Biochemist: The target is a bacterial Uma2 family endonuclease: MFLAIERHVEANKLGEVFFAPVDVVLDEKNVVQPDLVFVSAANAGLLERRGIIGPPDLLVEIISASSLRRDRYDKRELYARFAVKEYWLADVANRSLEVLTLKPAAYQLLSCATNAGRIRSEVLPGFELDLASLD

The starting binder is a nanobody: QVQLQESGGGLVQPGGSLRLSCAASGLTFRNTIMSWYRQAPGKERELVATTYGSSGTTQYADSVKGRFTISRDNAKNTVSLQMNSLKPEDTAVYYCNLLSYRGGVLDAYWGQGTQVTVSS

A model of the two together, with the target as the first chain:
Amino acid sequence: MFLAIERHVEANKLGEVFFAPVDVVLDEKNVVQPDLVFVSAANAGLLERRGIIGPPDLLVEIISASSLRRDRYDKRELYARFAVKEYWLADVANRSLEVLTLKPAAYQLLSCATNAGRIRSEVLPGFELDLASLD
Amino acid sequence: QVQLQESGGGLVQPGGSLRLSCAASGLTFRNTIMSWYRQAPGKERELVATTYGSSGTTQYADSVKGRFTISRDNAKNTVSLQMNSLKPEDTAVYYCNLLSYRGGVLDAYWGQGTQVTVSS
């Protein structure tokens, strides 16, 4: 999944992709370390040598047992508060991917797939990923 | 040492406008987050507007969207807040805030505040 995102971004010159570990500074109390970050070319001013200074266009989190339900709800609310345009939740154990897009009040589900199926993204135009192709 | 100096506060009638300015010194400003916060008496300090990095990406509290505009001038090391269509509920002390992130260390700096009063 992550390599597919990076290839698409590079091929279409959409911006930059960063894999963990990477710091994203949202405010004094909220520095996060997502599993993948995409910063569009239009947002390149957020990029610094040692981190991303402000809300990126896309954050991806991989679900783990140690970061369960409360962290997922807190991060969803946090990223919406800072206007991160898309937030993806990847669950490797269940082979699922949810793409959330920001609307005025909260995130709404834009695309999702479980085991098989295609997902899409508004911040990554033309991107499609078939979960059946992932092993 | 980092110093932040706010200016531009004052008394204004409802529907009026004010422009706040914050001059920052003692830092390289390309890797900073600059924000305006406000605090009314008896209430907690709240975020009003933020500008990120050198690109000027901005965000606003819902209560001020469409009325306030944050801008930054990296050459002059200033951040400004243009406040239009002011309402009595905008009455507060407004604070300039600067966040610096260098080498994995986050430092926060605050100005002394400037009073904005919206009253007929």
């Amino acid at each position: 999944m992550f390599l597919a995102i990076e290839r698409h971004v590079e091929a279409n010159k959409l911006g930059e992709v960063f894999f963990a570990p990477v710091d994203v500074v949202l405010d004094e109390k909220n520095v996060v370390q997502p599993d993948l970050v995409f910063v569009s070319a239009a947002n390149a001013g957020l990029l610094e040598r040692r981190g991303i200074i402000g809300p990126p266009d896309l954050l991806v989190e991989i679900i783990s047992a140690s970061s369960l339900r409360r962290d997922r709800y807190d991060k969803r609310e946090l990223y919406a508060r800072f206007a991160v345009k898309e937030y993806w939740l990847a669950d490797v154990a269940n082979r699922s991917l949810e793409v959330l897009t920001l609307k005025p009040a909260a995130y709404q589900l834009l695309s999702c797939a479980t085991n098989a199926g295609r997902i899409r993204s508004e911040v990554l135009p033309g991107f499609e990923l078939d979960l059946a192709s992932l092993d | 040492q980092v110093q932040l100096q706010e200016s531009g506060g004052g008394l204004v009638q409802p529907g009026g406008s004010l422009r706040l300015s914050c001059a920052a010194s003692g830092l390289t400003f390309r890797n900073t987050i600059m924000s305006w916060y406000r605090q009314a008496p008896g209430k907690e300090r709240e975020l009003v507007a933020t500008t990120y990095g050198s690109s000027g990406t901005t965000q606003y509290a819902d209560s001020v969207k469409g009325r306030f505009t944050i801008s930054r001038d990296n050459a002059k090391n200033t951040v400004s807040l243009q406040m239009n269509s002011l309402k009595p509920e905008d009455t507060a002390v407004y604070y300039c805030n600067l966040l610096s992130y260098r080498g994995g260390v986050l430092d926060a700096y605050w100005g002394q505040g400037t009073q904005v009063t919206v009253s007929s």

Where do they meet?

Structural biologist: These structures are models, so every effect on binding is a prediction rather than a measurement. Numbering runs sequentially along each chain. The site is mostly loop and strand, with the target's hydrophobic Val25 and Ile53 flanked by acidic Asp23, Asp27, Glu28 and Glu48. The binder's CDR1 and CDR3 cover that area, while CDR2 reaches target Asn43, Gly45, Pro55 and Phe82. Each mutant is compared with the template, the best design so far.

Biochemist: What does N31A do to binding?

Structural biologist: Neutral, by prediction. In CDR1, alanine rests against target Glu48 just as asparagine does, suggesting the amide is dispensable. Binder Leu106 picks up target Val25, but the template stays.

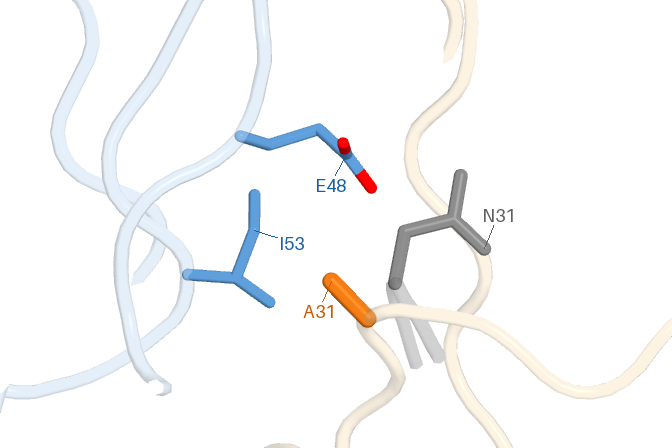
N31A beside target Glu48 and Ile53, with the old side chain gray, the new one orange and target residues blue. These views use one predicted model apiece and draw its polar contacts as dashes; only those that persist from model to model count as bonds in the text.

Biochemist: Is the binder worse than the template after N31A, S54G and G103D?

Structural biologist: No, it is predicted to bind better, and becomes the template. Binder Ala31 touches target Ile53 as well as Glu48. Gly54 in CDR2 only grazes target Gly45, as serine does, and Asp103 in CDR3 brushes target Arg49 and Arg50, whose charge may suit it. Binder Ser55 gains target Leu46, and binder Tyr101 meets target Arg50, hydrogen bonding to its backbone. No single mutation can take the credit.

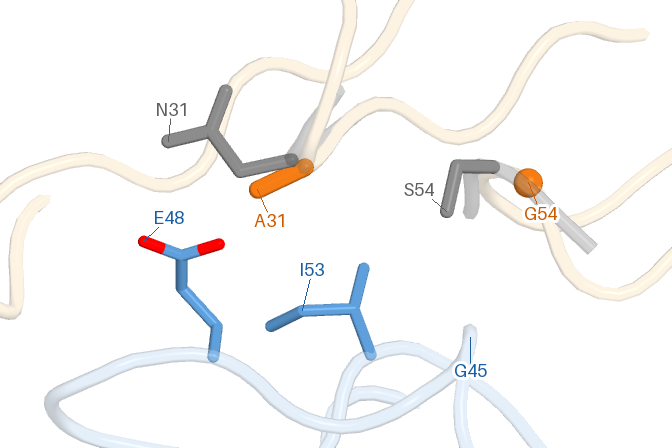
N31A and S54G with target Gly45, Glu48 and Ile53.

Biochemist: Should the A31D, Y52T, D103A mutant keep, gain or lose binding?

Structural biologist: It is predicted to lose a great deal. No reliable pose emerges, so I can only infer why. Threonine probably cannot replace binder Tyr52, which lies against target Gly54 and Pro55 and hydrogen bonds to the Leu26 backbone. Binder Asp31 would also face the like charge of target Glu48.

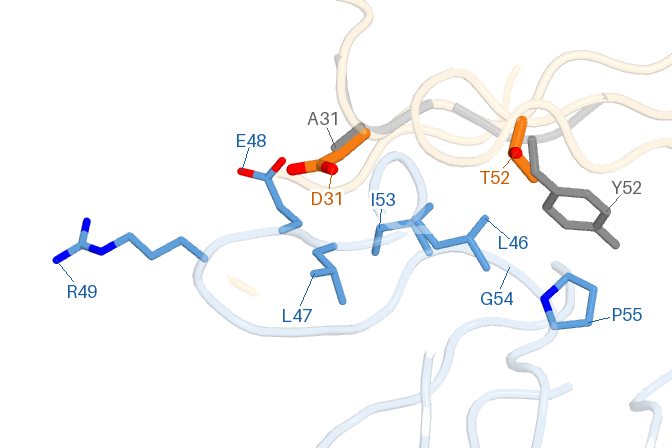
Y52T and A31D laid onto the template's pose, near target Glu48, Ile53, Gly54 and Pro55.

Biochemist: What's the effect of A108D?

Structural biologist: Strongly negative, the prediction says. Ala108 in CDR3 sits against target Glu28, and the mutant has no dependable pose. Repulsion between neighboring carboxylates is a likely reason.

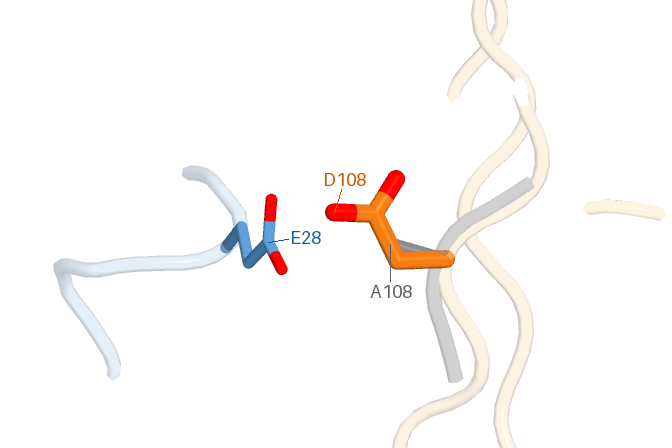
A108D laid onto the template's pose beside target Glu28.

Biochemist: Do Y52N and Q59D make a worse binder than the template?

Structural biologist: Yes, far worse in the model, which cannot place it with confidence. Both mutations are in CDR2. One removes the Tyr52 ring, and the other shortens and charges Gln59, which touches target Phe82 and hydrogen bonds to its backbone. Either could be responsible.

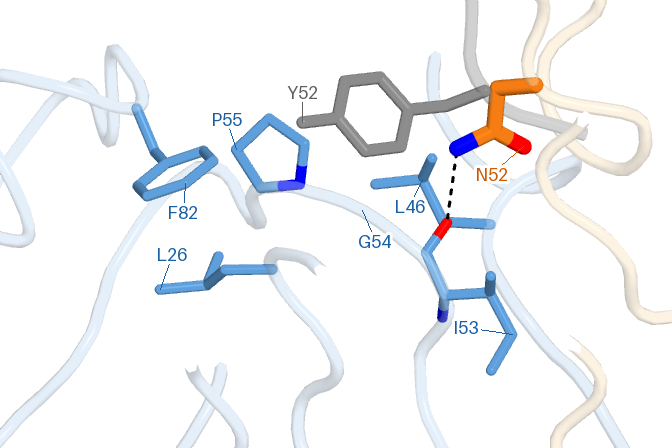
Y52N with target Leu26, Gly54, Pro55 and Phe82.

Biochemist: Is the mutant with A31N and Y101T expected to keep, gain or lose binding?

Structural biologist: Expected to lose it. Tyr101 in CDR3 spans target Asp23, Val25, Arg50 and Ile53, with hydrogen bonds to Asp23 and the Arg50 backbone. Threonine reaches only Ile53. Binder Asn31 adds a hydrogen bond to target Glu48, while binder Leu106 leaves target Glu28. Since asparagine and alanine at 31 fare alike in the starting design, I suspect the smaller side chain at 101.

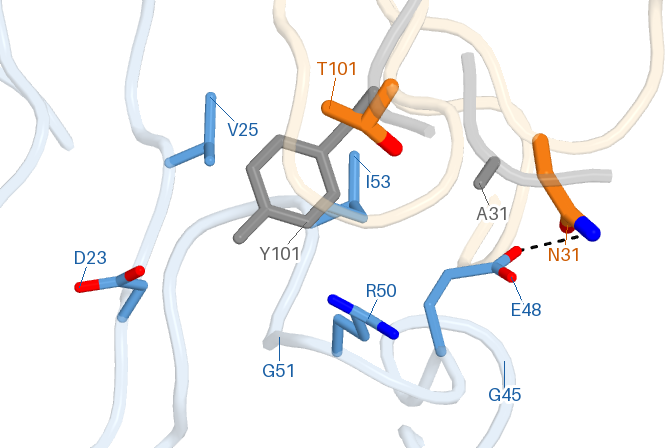
Y101T and A31N with target Asp23, Val25, Glu48, Arg50 and Ile53.

Biochemist: And T57Q?

Structural biologist: Positive, as modelled, so it joins the template. This CDR2 position trades a hydrogen bond to target Asn43 for contact with target Pro55, and binder Leu106 loses target Val25. Glutamine's longer reach may help, though the contacts alone don't explain the gain.

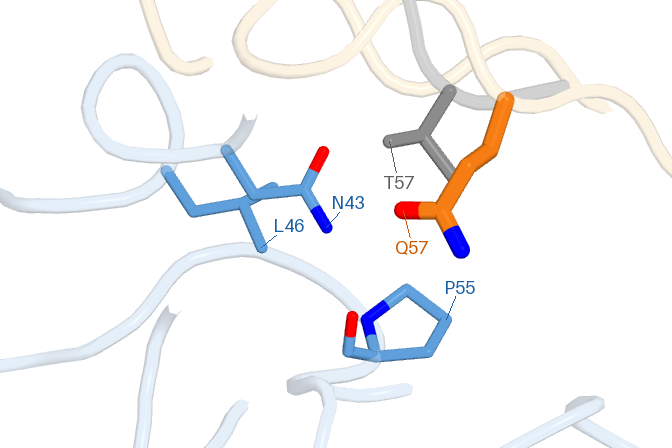
T57Q with target Asn43, Leu46 and Pro55.

Biochemist: Is binding worse after F29H, A31M and A108Y?

Structural biologist: Yes, it is predicted to be worse. Binder position 29 has no lasting target contact either way, Met31 gives up alanine's hold on target Glu48 and Ile53, and binder Tyr108 meets target Glu28 more fully than alanine. Binder Arg30 and Thr32 find new contacts, but binder Ile33, Tyr52 and Ser55 lose theirs with target Val25, Leu26 and Leu46, respectively. The added bulk may shift the binder.

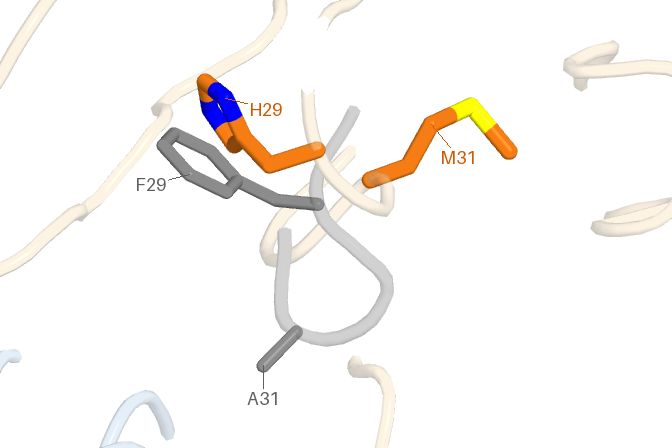
A31M and F29H, with the template laid onto the mutant's pose.

Biochemist: Would I33Y with L106R keep, gain or lose binding?

Structural biologist: The prediction is a heavy loss, with no trustworthy pose. Ile33 in CDR1 nestles against target Val25 and Ile53, where tyrosine may be too large. Arginine at binder 106 might seem to suit target Glu28, but its effect can't be separated here.

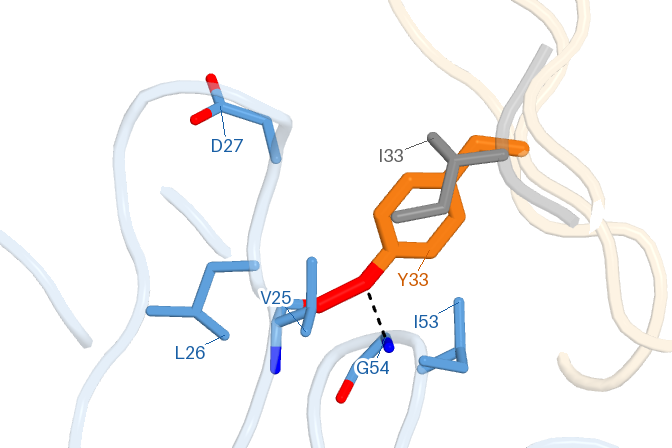
I33Y with target Val25, Asp27 and Ile53.

Biochemist: What's the effect of G53N with Y101L?

Structural biologist: Positive, by prediction, and both enter the template. Asn53 in CDR2 reaches target Gly45, where glycine has no stable contact. Binder Leu101 keeps target Gly51 and Ile53 but gives up tyrosine's other contacts, hydrogen bonds included, so those seem dispensable. The backbone of binder Ser55 gains a hydrogen bond to target Asn43, although CDR2 loses its bond to target Leu26 and some packing against Leu46 and Pro55. Either mutation could drive the gain.

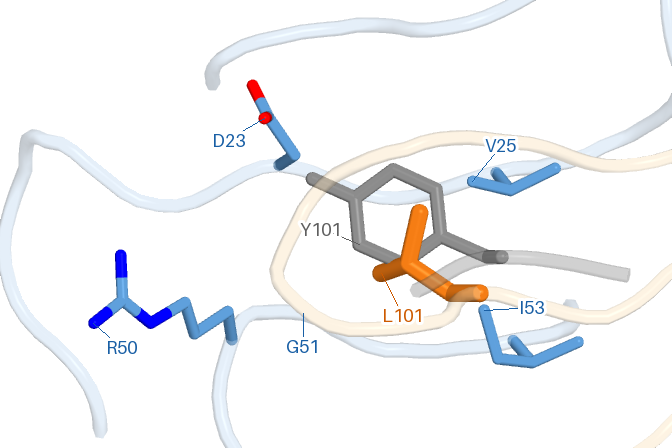
Y101L with target Asp23, Val25, Arg50, Gly51 and Ile53.

Biochemist: Does S55Q leave the binder worse than the template?

Structural biologist: No, predicted binding is about the same, and serine stays. Glutamine in this CDR2 position keeps the backbone hydrogen bond to target Asn43, swaps the side-chain one for a bond to target Lys85, and touches target Ala42. Binder Tyr52 and Gln57 gain hydrogen bonds while Gln59 loses its own, so the changes may cancel.

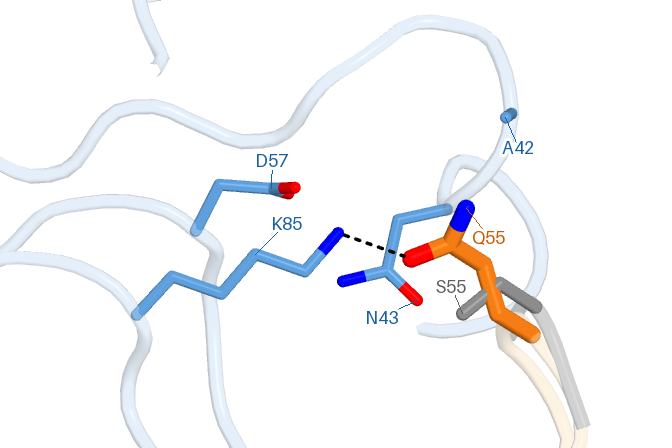
S55Q with target Ala42, Asn43, Asp57 and Lys85.

Biochemist: Is A31L likely to keep, gain or lose binding?

Structural biologist: A large loss is expected. In this template, binder Ala31 tucks against target Leu46, Glu48 and Ile53, and its backbone hydrogen bonds to Glu48. Leucine holds none of that, and new hydrogen bonds from binder Tyr52 and Gln57 don't compensate. With methionine also losing contact here and asparagine tolerated, space seems limited.

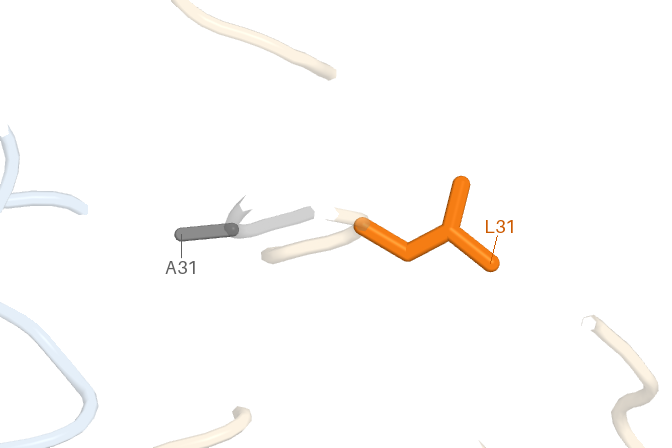
A31L, with the template laid onto the mutant's pose.

Biochemist: How would you sum up L99Q?

Structural biologist: Negative, in the model. Leu99 in CDR3 lies against target Asp27 and Glu28. Glutamine keeps Glu28 and hydrogen bonds to its backbone, but loses Asp27. Despite some added CDR2 contacts, the template's salt bridge between binder Asp103 and target Arg49 also goes. Leucine's shape may seat the loop better.

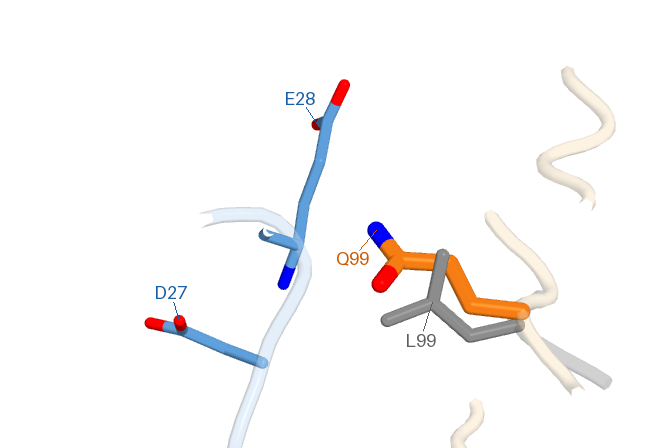
L99Q with target Asp27 and Glu28.

Biochemist: Is the binder worse with I33D and D103S?

Structural biologist: Yes, it is predicted to bind far worse, and its placement is uncertain. Aspartate at binder 33 would press a charge against the target's hydrophobic Val25 and Ile53, and serine at 103 cannot form the salt bridge to target Arg49. Both are plausible costs.

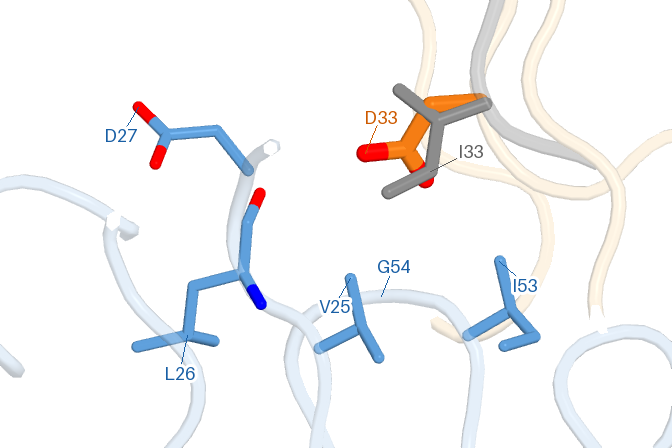
I33D laid onto the template's pose, near target Val25, Asp27 and Ile53.

Biochemist: Should D103S with L106D keep, gain or lose binding?

Structural biologist: It is expected to lose heavily, with no convincing pose to inspect. Besides removing that salt bridge, it replaces binder Leu106, which rests on target Val25 and Glu28, with an acid that probably suits neither. Without D103S alone, I can't divide the blame.

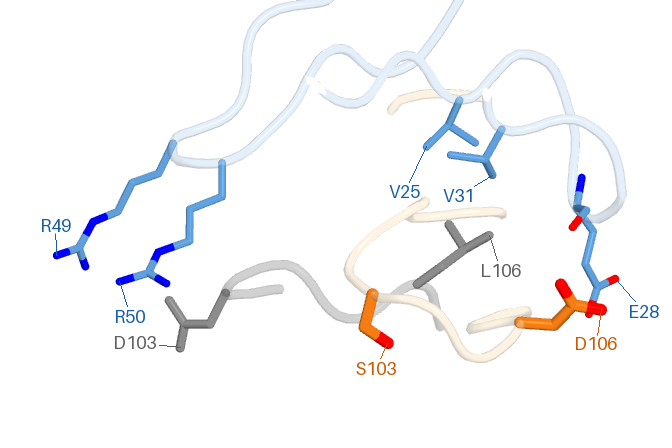
L106D and D103S laid onto the template's pose, near target Val25, Glu28, Arg49 and Arg50.

Biochemist: Which design comes out best overall?

Structural biologist: The template carrying N31A, G53N, S54G, T57Q, Y101L and G103D. It is predicted to bind far better than the start, with a confidently modelled interface: QVQLQESGGGLVQPGGSLRLSCAASGLTFRATIMSWYRQAPGKERELVATTYNGSGQTQYADSVKGRFTISRDNAKNTVSLQMNSLKPEDTAVYYCNLLSLRDGVLDAYWGQGTQVTVSS

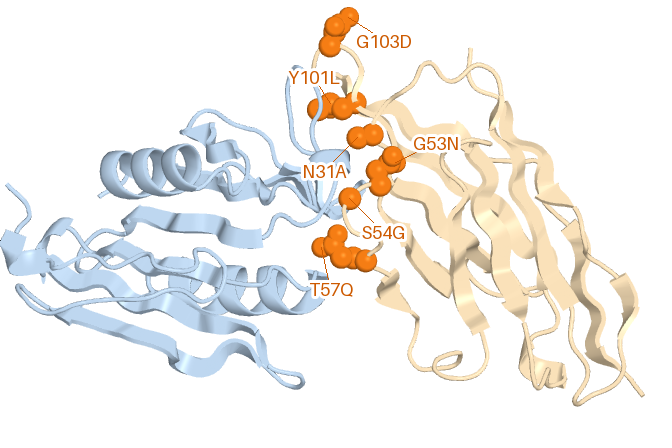
The whole final complex, with the target pale blue, the binder pale orange and side chains that differ from the start as orange spheres.

Biochemist: So what does this target want from a binder?

Structural biologist: The predictions favor aliphatic side chains over the target's Val25 and Ile53: a small alanine at binder 31, isoleucine at 33, and leucines at 101 and 106. Binder Leu99 and Ala108 provide uncharged surfaces against target Glu28, while binder Asp103 pairs with target Arg49. In CDR2, the favored design lays aromatic Tyr52 over target Gly54 and Pro55, with neutral polar residues at 53, 55, 57 and 59 meeting target Gly45, Asn43, Pro55 and Phe82, respectively.

Single mutations argue against leucine at binder 31, glutamine at 99 and aspartate at 108. Combined mutations suggest, less directly, avoiding a smaller residue at 52, a ring or charge at 33, and an acid at 106.